The target is an Hpt domain-containing protein from Microbacterium: MSSSVISESEPHLTVDPQRLERLCADLDGDTEAVTGFISAFVRMWPARLDRVRGAVHRNDVEAILDSALSIRSSSGMIGAAQLGAVAVDVERCGRRGDVTGAHALIPRLSTAGSATVTVLSEMLVAGRY

The starting antibody Fv, numbered sequentially along each chain: VH: QVQLQQWGAGLLKPSETLSLTCAVYGVSSKRYYSYWIRQPPGKGLEWIGEITYYGSIKYNPSLKSRVTISVDTSKNQFSLKLSSVTAADTAVYYCARLEFRREGGIPIPEDIWGQGTMVTVSS VL: DIQMTQSPSSLSASVGDRVTITCRASQSVLSHLNWYQQKPGKAPKLLIYAASRLQSGVPSRFSGSGSGTDFTLTISSLQPEDFATYYCQQTWRKTITFGQGTKLEIK

Computed backbone of the complex, before any changes:
């Protein structure tokens, strides 16, 4: 299989419906909590992206790592697998001090985040998660 | 401009499998939820199940053991199978689609329904 | 399963009347509540989504309110074309459930 290198990766879901369903089950006793998590994610995403951009602009390796971990954690909670995978790559850059690598990932992070927010905002309007 | 057309056998014997297909025509969004809903004669609406563009599939618990919804993206179609039918499954069956239009970054839902198919399960 | 109960089951009203239809959920659905209009022989049409948001192309005489378990559809000045059956629908989480319907007849 000639595509076994970087392009061989299995495509990540924008939002994994099974992970989101497990979150909903885990929070079943708190009727507003799931909607609150999704709504907060949508509302906070611009600031989270701006935090990574700012850290990269300042060459602040610690802030790159911290901001990437925050995105990874919140993405994992709601099942945003596509965004989470990019956040892992930014986190790796932060751990090895690779600011240039982190900067190169910003367009991918922005695209994955926008796709995630699009799906989640439509879930909120449809009332389906 | 988007239209749904549905087809399938309208008369079944008990124990047979209901099979309906819904085709989507016109300029269509990539982001949509596809639904099946039924309405027994003179009665209200009952949701059968849904499939979303991001891969979520959910069924009405009362029908879950007998129902399958599937998608053929190459033909822009989705289908319903309901096995082991009885007289209680006699109804008008609708396919429906919820699409999303964006205005200023805010999603606006647009509902689109098929014409309905009367399915009668004989005795 | 979340049960949706509408009141009244049917009503008659005159053109120009204010009409109110209520919907009660057996448990909280937050604001995940829609209203549909269905005319005889036709598929349902979405009027109100997310409890209070007016669908595009729906006249402003229609409005929705409520959250949690109690919801209201209001037609502020009834028109002849508003003859139909109205359904509430909850969409919260795993299932979709409709109310039993309210038949509105115009005098």

All structures and binding changes here are computational predictions, unconfirmed by measurement.

Q: Light-chain R93 forms a salt bridge with target D28, touches C24, and hydrogen-bonds to C24 and R128. Does R to Q at position 93 make a weaker binder?

A: Not weaker, just equivalent in the prediction. Glutamine keeps the backbone bond to target R128 and trades C24 and D28 for T31 as the pose shifts, so the salt bridge seems replaceable. The starting antibody remains the working design.

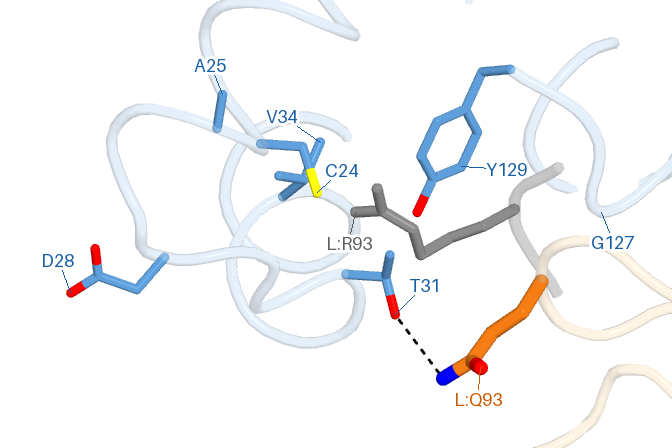
Light-chain R to Q at position 93, old side chain gray and new orange, with target residues including C24, D28 and T31 in blue. Throughout, dashed lines are the polar contacts of just the one model drawn; a bond that most other predictions lack is treated as absent in the text.

Q: Light-chain T91 hydrogen-bonds to target A126 and R128. Is T to H at position 91 an improvement on the working design?

A: Yes, a predicted improvement, and the edit is carried forward. Histidine keeps both bonds and also rests against target A126. Its ring probably fills space that threonine leaves empty, outweighing contacts lost by heavy-chain Y53 and Y54.

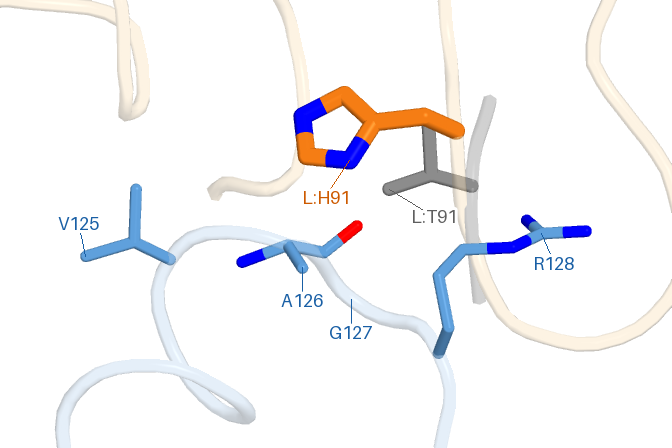
Light-chain T to H at position 91, beside target V125 through R128.

Q: Heavy-chain R31 makes a salt bridge with target E122. Suppose we try R to I at position 31. Is that an upgrade?

A: No, a predicted downgrade. Isoleucine lies against target E122 and M123, but the pose moves and heavy-chain R102 also loses its salt bridge to E122. Nonpolar contact seems a poor substitute for pairing with this acid.

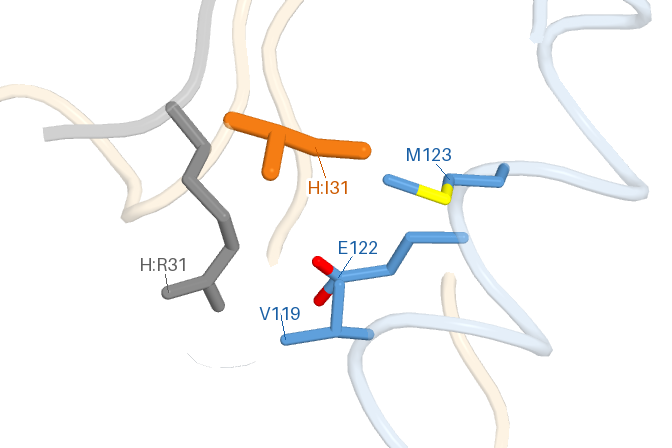
Heavy-chain R to I at position 31 near target V119, E122 and M123, with the old binder laid onto the new pose.

Q: Heavy-chain F100 sits against target E122 and V125, while the backbone of light-chain T95 bonds to target R128. Which way does affinity move with F to M at position 100 and T to W at position 95?

A: Downward, by prediction. Methionine keeps the old contacts and adds target A126, tryptophan finds no lasting partner, and light-chain H91 loses its packing against A126 and its bond to R128. That disturbance may be the cost, but either edit could cause it.

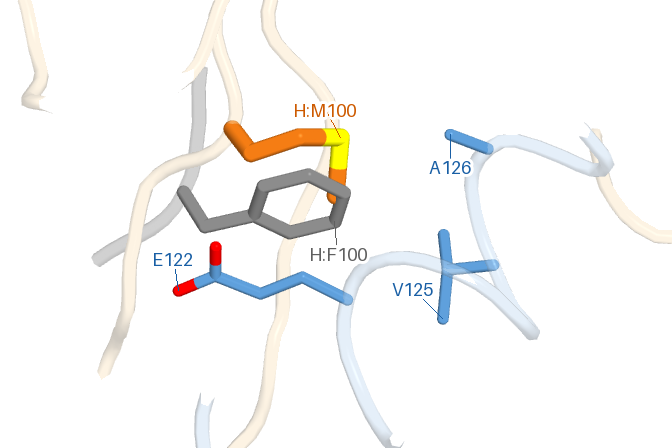
Heavy-chain F to M at position 100, with target E122, V125 and A126.

Q: Take light-chain T95 alone, with its backbone bond to target R128. What happens to binding with T to Q at position 95?

A: Nothing really; predicted binding is roughly unchanged, and threonine stays. The bond disappears, while heavy-chain Y35 gains one to target R128 and heavy-chain K58 brings a like charge near that arginine. These changes may balance out.

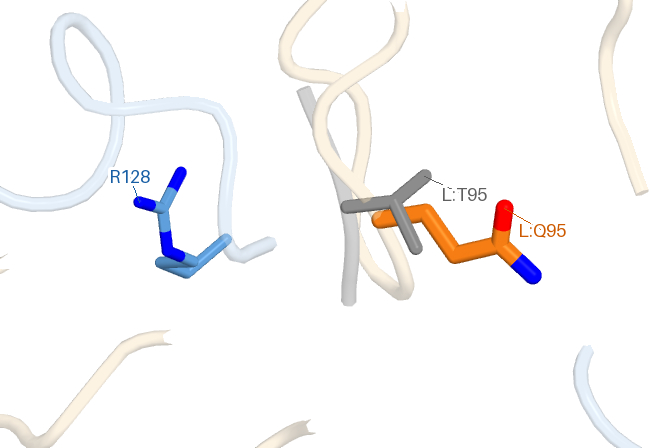
Light-chain T to Q at position 95, with target R128.

Q: Heavy-chain E50 pairs with the charge of target R128, and heavy-chain F100 touches target E122 and V125. Do E to D at position 50 and F to I at position 100 weaken binding?

A: No, the mutant is computed to be about equivalent, and it is not kept. The shorter aspartate still makes the salt bridge, and isoleucine touches both of phenylalanine's partners. Preserving the charge and the hydrophobic contact probably explains the tie.

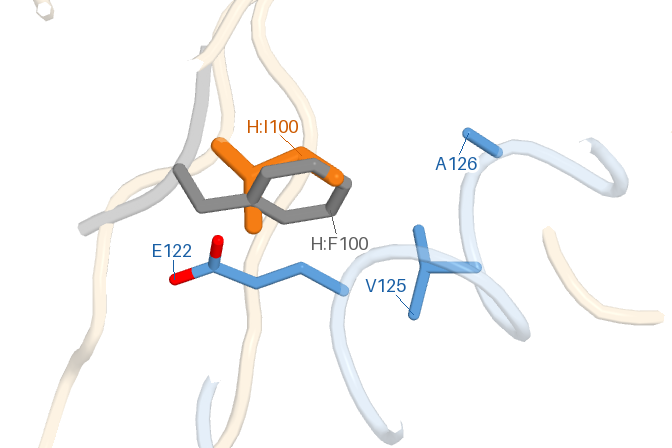
Heavy-chain F to I at position 100, with target E122, V125 and A126.

Q: Stay with heavy-chain F100, against target E122 and V125. Is F to L at position 100 an improvement?

A: No, a large predicted step backward. The mutant has no reliable modelled pose, so contacts cannot explain the result. Losing the aromatic ring is not a sufficient reason either, since isoleucine is tolerated alongside heavy-chain D50. Exact side-chain shape may matter.

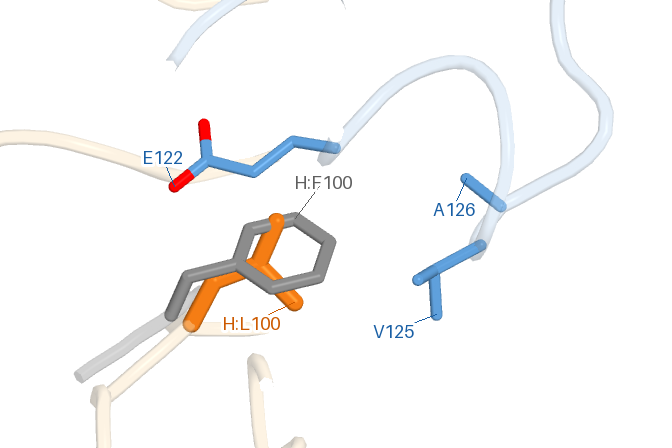
Heavy-chain F to L at position 100, with target E122, V125 and A126.

Q: Heavy-chain Y54 touches target P17 and M123 and bonds to the R128 backbone. Suppose we combine Y to W at position 54 with heavy-chain F to I at position 100, beside target E122 and V125. Is that an upgrade?

A: No, a computed downgrade. Tryptophan keeps target P17 but exchanges M123 and R128 for E21, while isoleucine adds A126. The pose shifts, and light-chain H91 loses its hold on target A126. The bulkier ring may displace the antibody, though neither edit is tested alone.

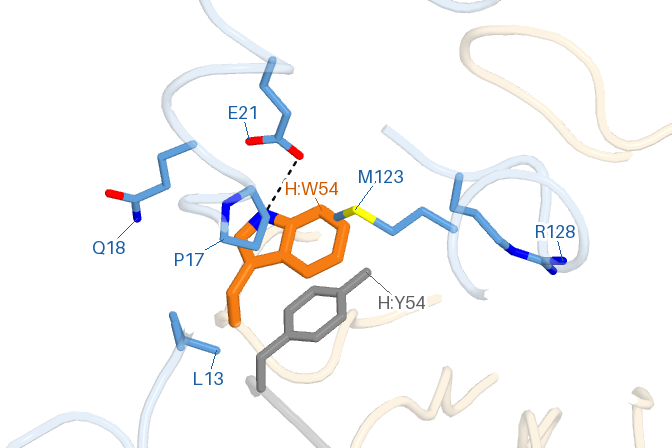
Heavy-chain Y to W at position 54, with target residues including P17, E21, M123 and R128.

Q: Heavy-chain Y33 lies against target A126 and R128, and heavy-chain E50 forms a salt bridge with that arginine. Which way does affinity move with Y to F at position 33 and E to K at position 50?

A: Sharply downward in the prediction, with no trustworthy pose to inspect. Lysine puts a positive charge where an acid meets target R128, so repulsion is a plausible cause. The missing tyrosine hydroxyl could also contribute.

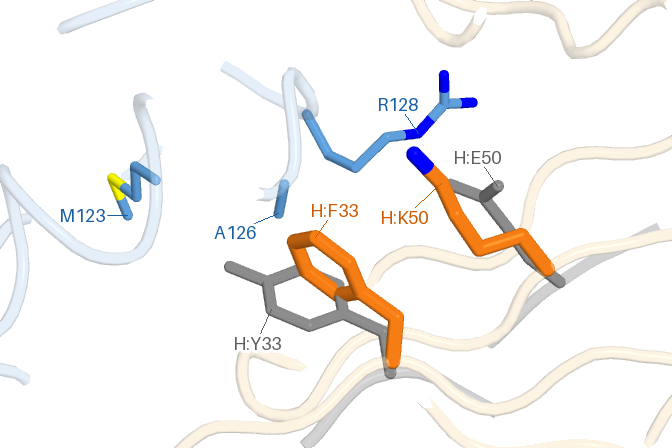
Heavy-chain Y to F at position 33 and E to K at position 50, laid onto the earlier design's pose near target M123, A126 and R128.

Q: Heavy-chain G55 has no consistent contact with the target. What happens with G to W at position 55?

A: Predicted binding stays about the same, so glycine remains. Tryptophan reaches target V5 and E10, near the start of the chain. Extra contact outside the main site apparently adds little.

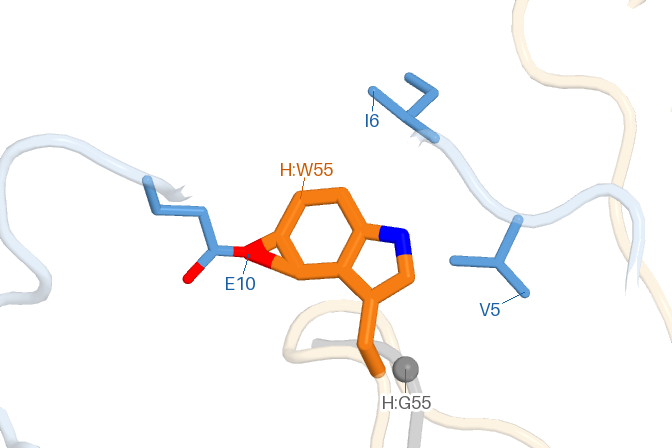
Heavy-chain G to W at position 55, with target V5, I6 and E10.

Q: Heavy-chain D111, in CDR-H3, also lacks a regular partner on the target. Does D to M at position 111 make a weaker binder?

A: Not weaker; predicted to be stronger, in fact, and the edit joins the working design. Methionine makes no lasting contact either. Elsewhere, heavy-chain R31 gains target V119, and heavy-chain R102 trades its salt bridge with target E122 for a hydrogen bond to T118. The contacts do not clearly explain the gain; an indirect effect on the loop is possible.

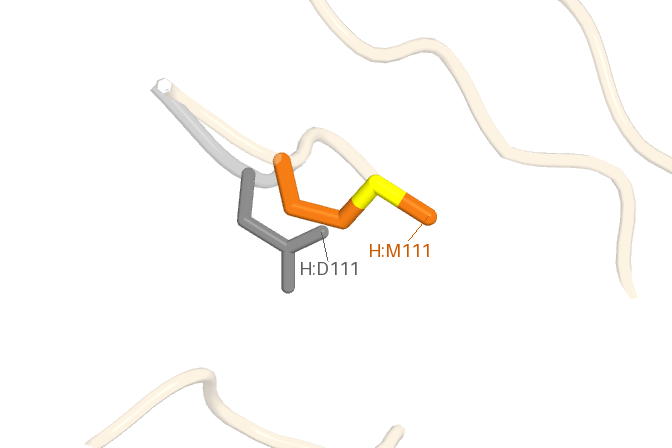
Heavy-chain D to M at position 111, with no target residue close enough to draw.

Q: Heavy-chain R102 now touches and bonds to target T118, while heavy-chain E50 pairs with target R128. Are E to D at position 50 and R to Y at position 102 an improvement?

A: Yes, a predicted improvement, and both are carried forward. Aspartate preserves the salt bridge. Tyrosine lies across target T118 and E122 and hydrogen-bonds to E122, which heavy-chain R31 now also presses against. A ring tipped with a hydroxyl plausibly suits this helix surface, but the credit belongs to the pair.

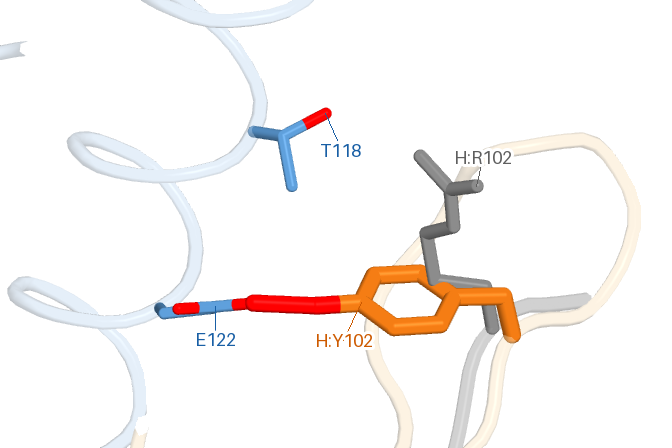
Heavy-chain R to Y at position 102, with target T118 and E122.

Q: Heavy-chain P109 rests on target V125. Suppose we try P to N at position 109. Is that an upgrade?

A: No, a large predicted downgrade. Asparagine only grazes target V125, the pose changes, and light-chain L30 loses target E32 and T35. Proline probably provides both a nonpolar surface for the valine and stiffness for the loop.

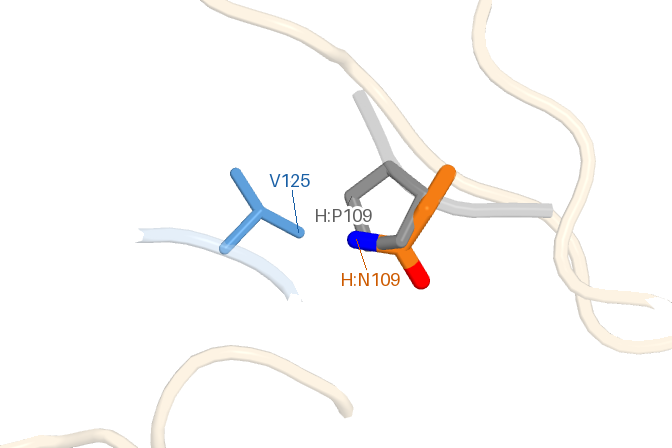
Heavy-chain P to N at position 109, with target V125.

Q: Heavy-chain P107 contacts target S121 and E122. Which way does affinity move with P to R at position 107?

A: Downward, as modelled. Arginine touches only target S121 and forms no salt bridge with E122. The antibody shifts, and heavy-chain P109 loses target V125. A long, flexible side chain seems unable to seat the loop as proline does.

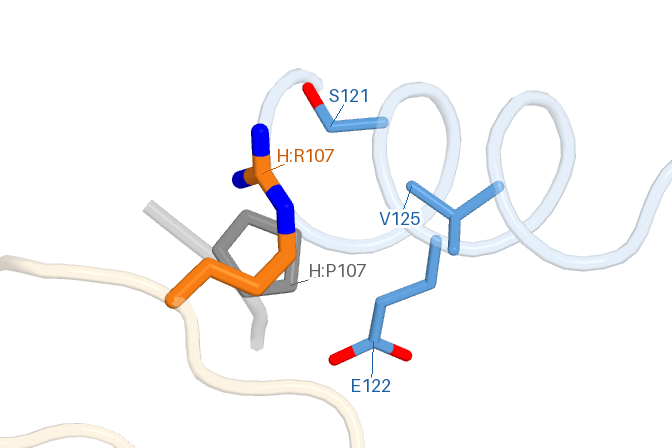
Heavy-chain P to R at position 107, with target S121, E122 and V125.

The best design overall carries light-chain H91 and heavy-chain D50, Y102 and M111, and is predicted to bind far better than the start: VH: QVQLQQWGAGLLKPSETLSLTCAVYGVSSKRYYSYWIRQPPGKGLEWIGDITYYGSIKYNPSLKSRVTISVDTSKNQFSLKLSSVTAADTAVYYCARLEFRYEGGIPIPEMIWGQGTMVTVSS VL: DIQMTQSPSSLSASVGDRVTITCRASQSVLSHLNWYQQKPGKAPKLLIYAASRLQSGVPSRFSGSGSGTDFTLTISSLQPEDFATYYCQQHWRKTITFGQGTKLEIK

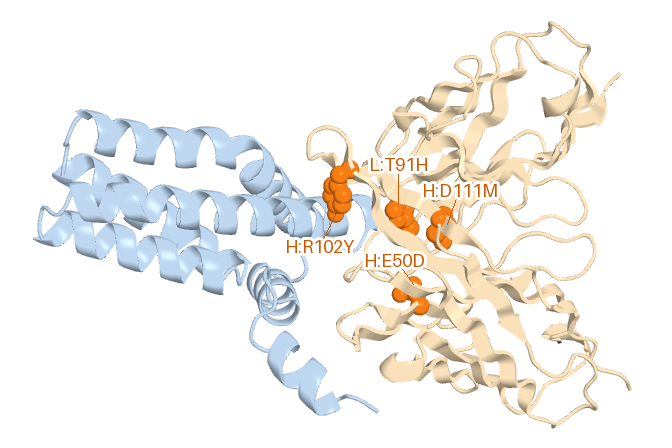
The final complex, with the target pale blue, the binder pale orange, and side chains that differ from the start as orange spheres.

What does this target want from a binder? The predictions favor a close fit along its stretch from T118 to Y129, with opposite charges at two places: an acid at heavy-chain position 50 for target R128, and arginine at heavy-chain position 31 for target E122. Around them they favor rings, with light-chain H91 and heavy-chain Y33 on target A126, heavy-chain F100 on target E122 and V125, and heavy-chain Y54 on target P17 and M123. Heavy-chain Y102 is favored together with D50, as are the prolines at heavy-chain positions 107 and 109, and methionine over aspartate at 111.

The predictions argue against replacing those prolines with flexible polar residues, and against heavy-chain I31 or L100. Heavy-chain K50 and W54 and light-chain W95 are also suspect, though each appears only in a double mutant. Added contacts alone do not ensure better predicted binding, particularly when the central fit is disturbed.